# A helical minibinder against an IS110-like transposase domain

A methionine lies near the end of one strand of this site, with its flexible, nonpolar side chain just ahead of an acidic loop. It belongs to the target, the Transposase IS110-like N-terminal domain-containing protein of Sphaerochaeta halotolerans.

Target sequence: MGNKQREEKIEQLSVGVDLHKSNFTVCVMREDGELLQEEMYRTTDQGYCSFVQRMHGWEEELGCSVALAVETTGNARFFKNWMEGEGFPVVVVNTNKSKVISQSTKKNDRGNA

The starting minibinder had 63 residues, with an N-terminal loop and two helices.

Starting sequence: NFPINIPGLNPEERLILALLVLIFKKEAKELRENGMSDEEIEKEFRKVVKEAVEEMKEERAQQ

Structure prediction before any mutation:
Amino acid sequence: MGNKQREEKIEQLSVGVDLHKSNFTVCVMREDGELLQEEMYRTTDQGYCSFVQRMHGWEEELGCSVALAVETTGNARFFKNWMEGEGFPVVVVNTNKSKVISQSTKKNDRGNA
Amino acid sequence: NFPINIPGLNPEERLILALLVLIFKKEAKELRENGMSDEEIEKEFRKVVKEAVEEMKEERAQQ
């Protein structure tokens, strides 16, 4: 079933983070696309600490690593600096991809008179 | 409950996908409020994910 030649010794979980002014929402996704966790945290020192503890918990429980992705927002730089200080790589993703999702799901209504 | 197996994405592409999934789930709330059924929302989700994956793989292949 599994091939040991290319088996990563460490699976990397992909964690998407949606930052808002007073809270942030996360999803934790396995390499095969399975969603392990959806949760909300407050954008406070305690919320950041709780999130970090939870991510380290996944690392220990599954023998994996965690990497994070956030949108380009006003809070992204502060979040990235904090999480990188805790040892998590953070990729900042351009908001254009968010707009692609919105445009593909919504119909533009053009009133021509 | 997004059982989409997408082998062949590299680590950065999986990060982008995780973020897109999260953003879509936020948009799904509005779609539901506008009268879209759970079945229509799931179909739209699969379409968006498939297109995003194809775009990422095509972009990588052209480099």

All structures and binding effects described here were model predictions, and experiments might show otherwise.

In the starting complex, the binder's first helix lay across the target's strands. Binder L17 and A18 met the methionine, target M29, while binder L15, L19 and L22 covered neighboring strand residues. V48, on the binder's second helix, touched target I101. This design served as the first lead.

## I4V, L15A and K25L

With I4V, L15A and K25L, predicted binding weakened. In the first helix, L15 had rested on target S14, A67, L68, A69 and V91, a patch that alanine only grazed. L25 gave up the lysine's salt bridge to target E38, while V4 in the loop reached target M29. Either loss could have outweighed that gain, and the starting design stayed the lead.

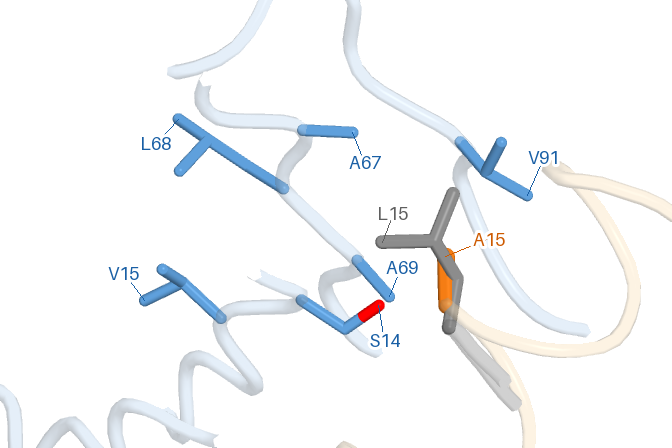
L15A beside target S14, A67, L68, A69 and V91, with the old side chain gray, the new one orange and target residues blue. Each close-up shows one of several predicted models, with close polar atoms joined by dashes; the text follows the consensus of the predictions, so the two can differ.

## P3R

The P3R substitution was predicted to stabilize binding. Proline had made no steady contact, whereas arginine formed salt bridges with target D32 and E34 and lay against G33. Its neighbors engaged too: N1 hydrogen-bonded to target E34, the F2 backbone paired with that of target L35, and I4 settled on target M29. A positive charge apparently helped fasten the binder's loop to the acidic one opposite. This mutant became the current lead.

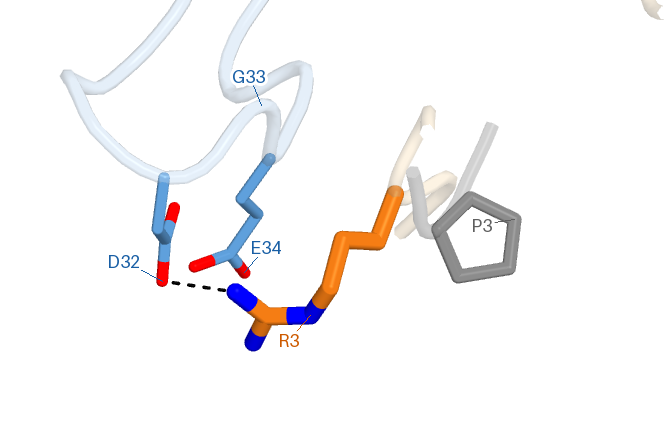
P3R beside target D32, G33 and E34.

## L15W, L22A and A52G

Modeling suggested that, upon L15W, L22A and A52G, the binder lost much of its affinity. Tryptophan kept most of the leucine's partners, but A22 retained only target V26 and a backbone hydrogen bond to T25, where L22 had spanned G16 to D18 and T25 to C27. G52 lost a faint touch on target V100, and glycine tends to loosen helices. The stripped strand packing was a plausible cause, though untested alone. The lead was unchanged.

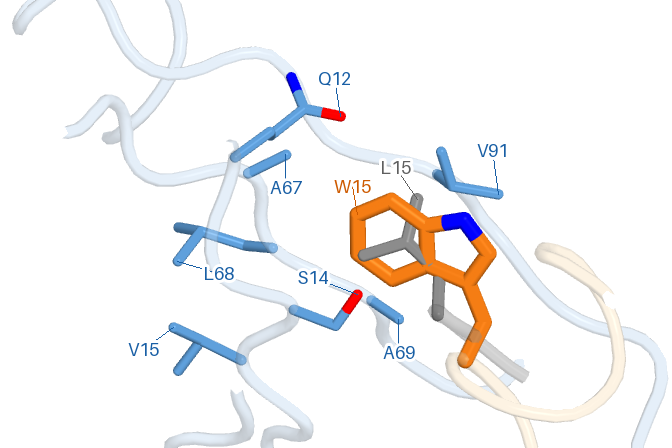
L15W among target S14, A67, L68, A69 and V91.

## P11V and M56L

Judged against the current lead, P11V with M56L conferred improved binding in the model. At the start of the first helix, valine merely brushed target Q12, as proline had brushed Q12 and S14. Position 56, in the second helix, made no steady contact before or after. The contacts did not explain the gain, but both substitutions were carried forward.

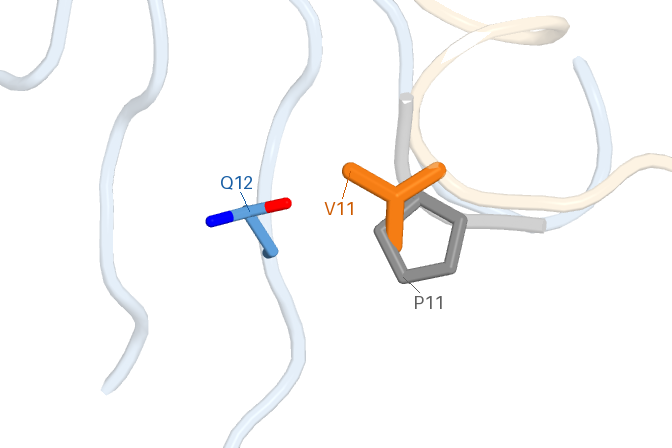
P11V near target Q12.

## E12Q, L19A and E27Y

Against the current lead, E12Q, L19A and E27Y likely lost on binding by a wide margin. Q12 surrendered a salt bridge to target K97. L19 had covered target G16, A69, V70 and V93, and alanine scarcely reached G16 and V93. New packing of Y27 on target I101 and T105 apparently could not make up for these losses, and the mutant was dropped.

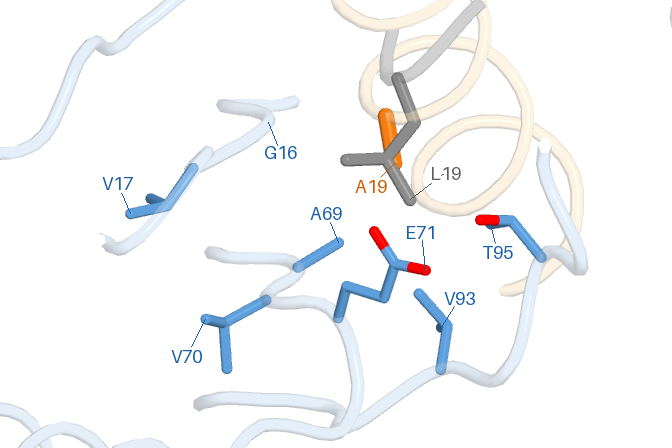
L19A facing target G16, A69, V70 and V93.

## I16T

With I16T in place, binding would probably have been about the same. Isoleucine had leaned on target K97, and threonine leaned on target I101 instead. This first-helix position thus seemed to tolerate a smaller, more polar side chain. The lead kept I16.

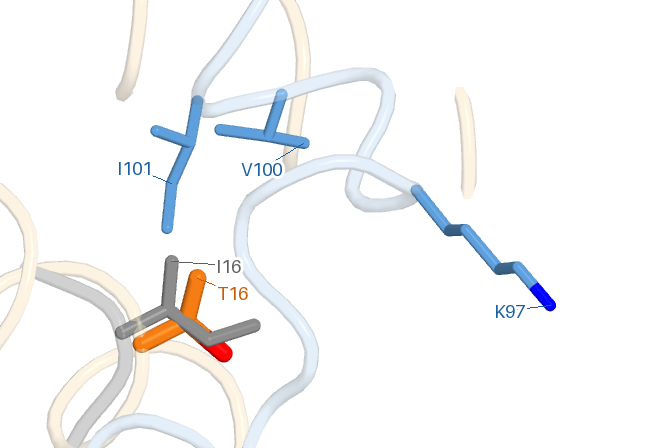
I16T near target K97, V100 and I101.

## I4E, I16L and E59N

With I4E, I16L and E59N, computed binding weakened sharply. I4 had packed on target M29 and shared a backbone hydrogen bond with G33. Glutamate held neither, and the binder's loop also lost its pairing with target L35. L16 traded target K97 for a light touch on V93, and N59 lost a marginal contact with target V100. A negative charge beside the acidic loop was a likely culprit, and the lead stood.

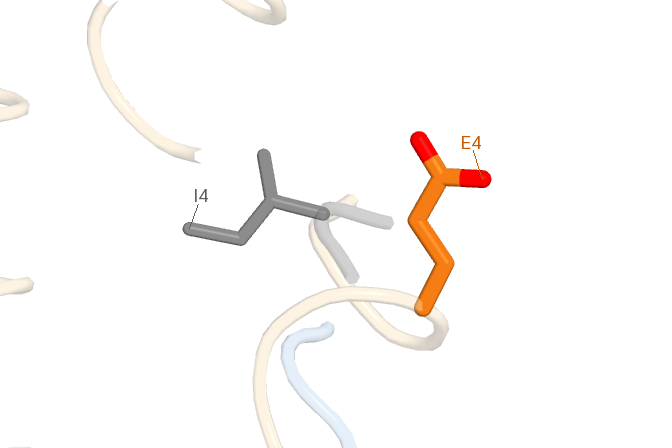
I4E, with the old binder laid onto the new pose and no target residue close enough to be drawn.

## R3Y, I4Y and L19A

The combination of R3Y, I4Y and L19A was predicted to be strongly destabilizing for binding. Y3 lay on target E34 without the arginine's salt bridge to D32, although Y4 preserved the contacts with target M29 and G33. Of the leucine's partners, A19 kept only target V93, and the binder shifted on the target. This repeated the association of L19A with a large loss, again without isolating it. The mutant was set aside.

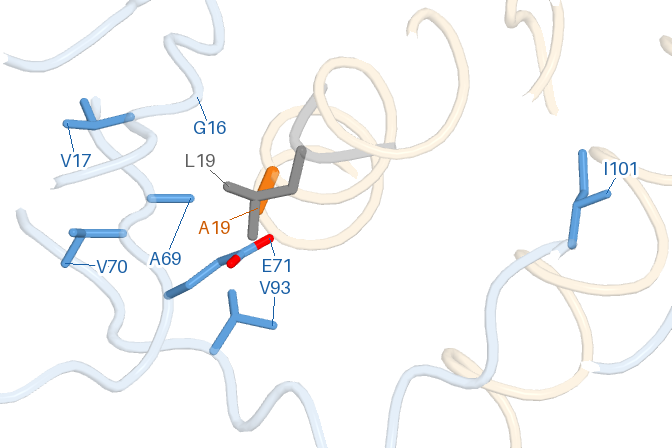
L19A opposite target G16, A69, V70 and V93.

## I4E, R14Y and K26R

Modeling suggested that I4E, R14Y and K26R together cost the binder a great deal of affinity. In the first helix, Y14 packed on target E31 and G33 but forfeited the salt bridge to E31, while R26 preserved the lysine's salt bridge to target D18. E4 again lost target M29, and the backbone pairing with target L35 again disappeared, supporting the inference that glutamate unsettled the loop. The lead was retained.

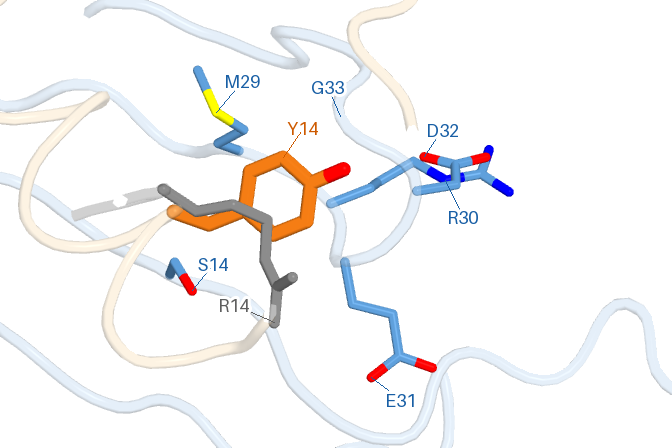
R14Y beside target M29, E31, D32 and G33.

## I6V, V21I and K47R

Judged against the current lead, I6V, V21I and K47R conferred greatly diminished predicted binding. In the loop, I6 had touched target M29, D32 and G33, but the shorter valine reached only G33. I21 added target L35 to its contact with C27, and position 47 stayed clear of the target. Lost coverage of M29 may have contributed, though these small changes hardly accounted for so large a drop. None was kept.

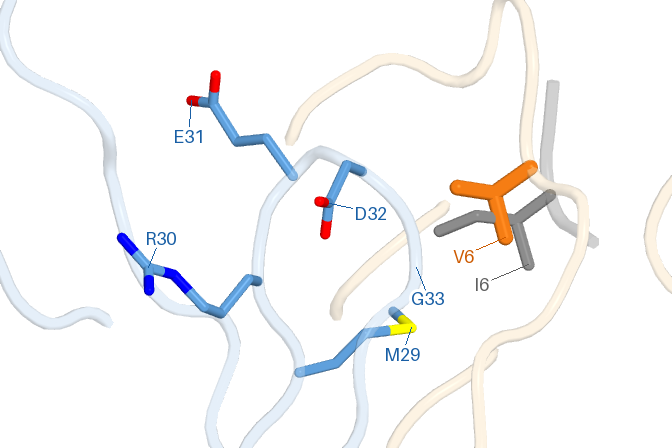
I6V beside target M29, D32 and G33.

## F2M, E44R and V48F

Against the current lead, F2M, E44R and V48F likely won on binding. M2 kept the backbone hydrogen bond to target L35 and added packing against it. On the second helix, F48 spread over target V100, I101 and S104, where valine had only grazed S104, and R44 came within faint reach of target T105, K107 and D109. Binder R14, L17 and A18 also closed on target M29. Broader nonpolar contact was a reasonable explanation, and this mutant became the current lead.

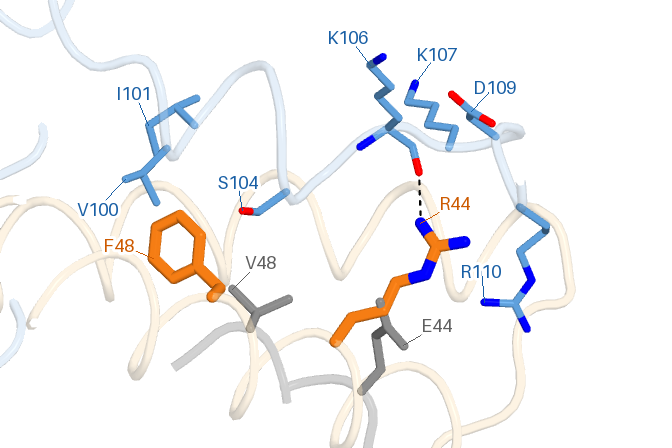
V48F and E44R near target V100, I101, S104, K107 and D109.

## A18R, E27I and F48S

With A18R, E27I and F48S in place, binding would probably have been severely compromised. No reliable placement of the binder emerged, so its new contacts could not be read. In the lead, A18 had nestled against target S14 and M29, E27 had hydrogen-bonded to target T105, and F48 had covered the target's helix. Arginine may have been too bulky for the alanine's niche. The lead remained as it was.

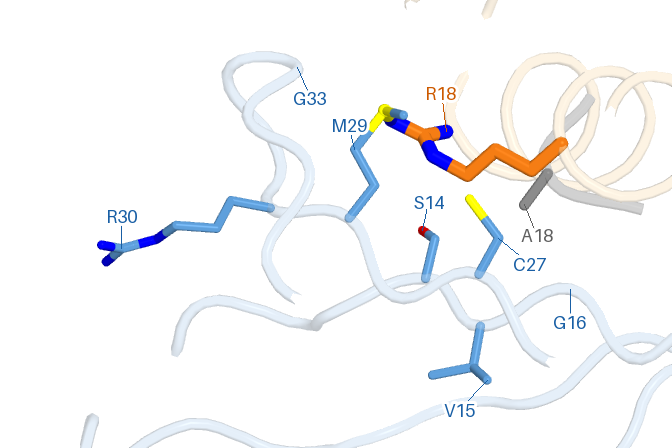
A18R near target S14, G16, C27 and M29.

## R44E

With the reversion R44E, predicted binding held steady. Glutamate lost the faint contacts with target T105, K107 and D109. Since reversing the charge mattered so little, the earlier gain more probably came from F2M, V48F or both. The lead kept R44.

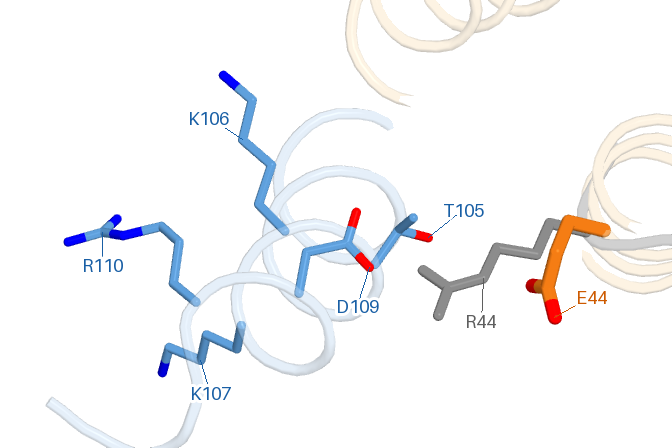
R44E near target T105, K107 and D109.

## I6T and I16F

The pair I6T and I16F was computed to destabilize binding greatly. Threonine exchanged packing on target M29, D32 and G33 for a hydrogen bond to the backbone of E31. F16 extended from target V93 to T95 and S98, while binder A18 lost target M29. As with valine, a smaller residue at position 6 had left the methionine, although the bulk of F16 could also have been responsible. The mutant was discarded.

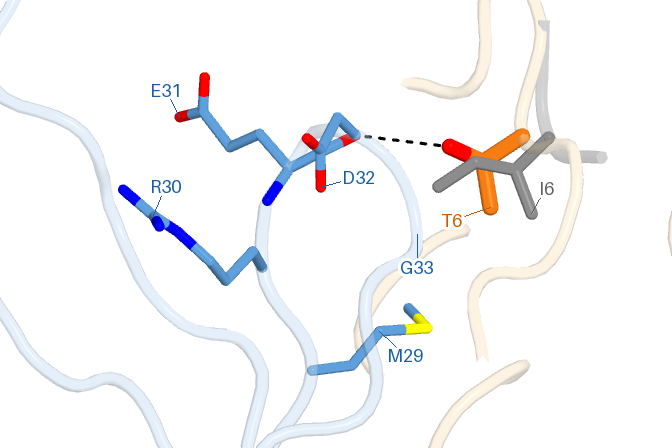
I6T beside target M29, E31, D32 and G33.

## R3L and A18G

Modeling suggested that, upon R3L and A18G, affinity for the target fell steeply. Leucine still lay along target D32, G33 and E34 but could form no salt bridges. G18 lost the alanine's packing on target S14 and M29, barely reaching G16 and M29, and may have weakened the helix. Either change could have explained the fall, and the lead was unchanged.

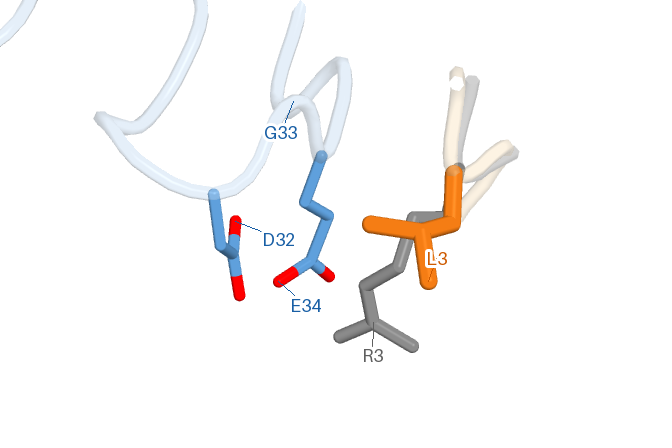
R3L beside target D32, G33 and E34.

## E12L, L22I and F48L

Judged against the current lead, E12L, L22I and F48L conferred no appreciable change in modeled binding. L12 firmed up a light contact with target V91. I22 kept all the leucine's strand partners and added target G16 and E38, whereas L48 held only target S104. Binder K26 lost its salt bridge to target D18. Gains and losses may have canceled, and the lead stayed.

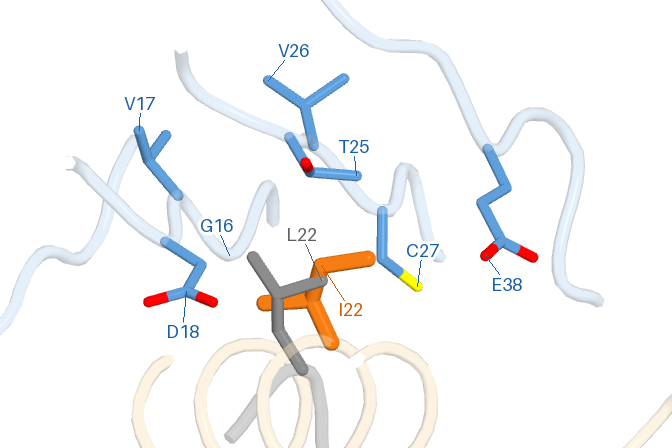
L22I against target G16, V17, D18, T25, V26, C27 and E38.

## I4V, L15A and F48V

Against the current lead, I4V, L15A and F48V likely tied on binding. V4 maintained the contacts with target M29 and G33 but lost L35. A15 still packed on target S14, L68 and A69 while losing A67 and V91, and V48 only skimmed target S104. Neither L15 nor F48 therefore seemed essential here. The loss in the first mutant may have reflected K25L, or a binder not yet anchored by its loop. These substitutions were not adopted.

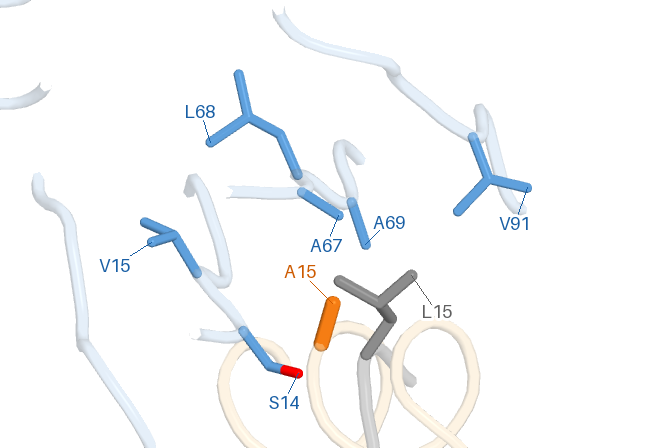
L15A facing target S14, A67, L68, A69 and V91.

## What the target asked of a binder

The best design carried F2M, P3R, P11V, E44R, V48F and M56L. It was predicted to bind far better than the starting design, with a confidently modeled interface.

Final sequence: NMRINIPGLNVEERLILALLVLIFKKEAKELRENGMSDEEIEKRFRKFVKEAVEELKEERAQQ

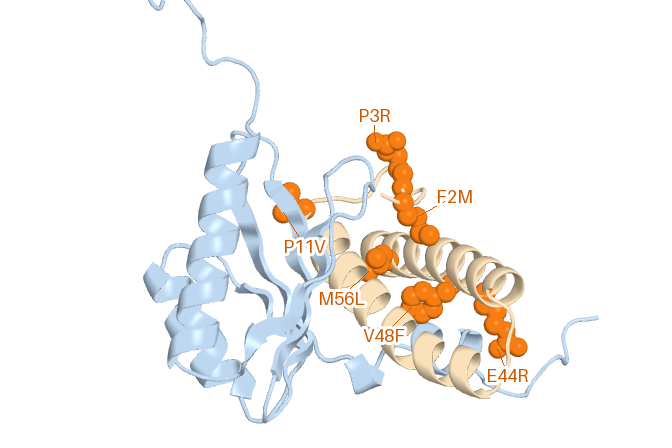
The whole final complex, with the target pale blue, the binder pale orange and side chains that differ from the start shown as orange spheres.

The predictions favored a binder loop fastened along target M29 to L35. Arginine at position 3, facing target D32 and E34, was the only substitution to improve predicted binding on its own. Around it, the favored loop paired its backbone with target G33 and L35 and offered nonpolar side chains: methionine at 2, isoleucine or valine at 4, and isoleucine at 6.

On the first helix, they favored alanine at 18, leucine at 19 and leucine or isoleucine at 22 against the target's strands, with R14 and K26 meeting target E31 and D18. Positions 15, 16, 44 and 48 allowed some latitude, and the benefit of V11 with L56 remained unexplained.

The changes to avoid were glutamate at 4, loss of the charge at 3, smaller residues at 6, alanine at 19 or 22, and arginine or glycine at 18. Each appeared only alongside other substitutions, so these cautions were inferences from groups of changes.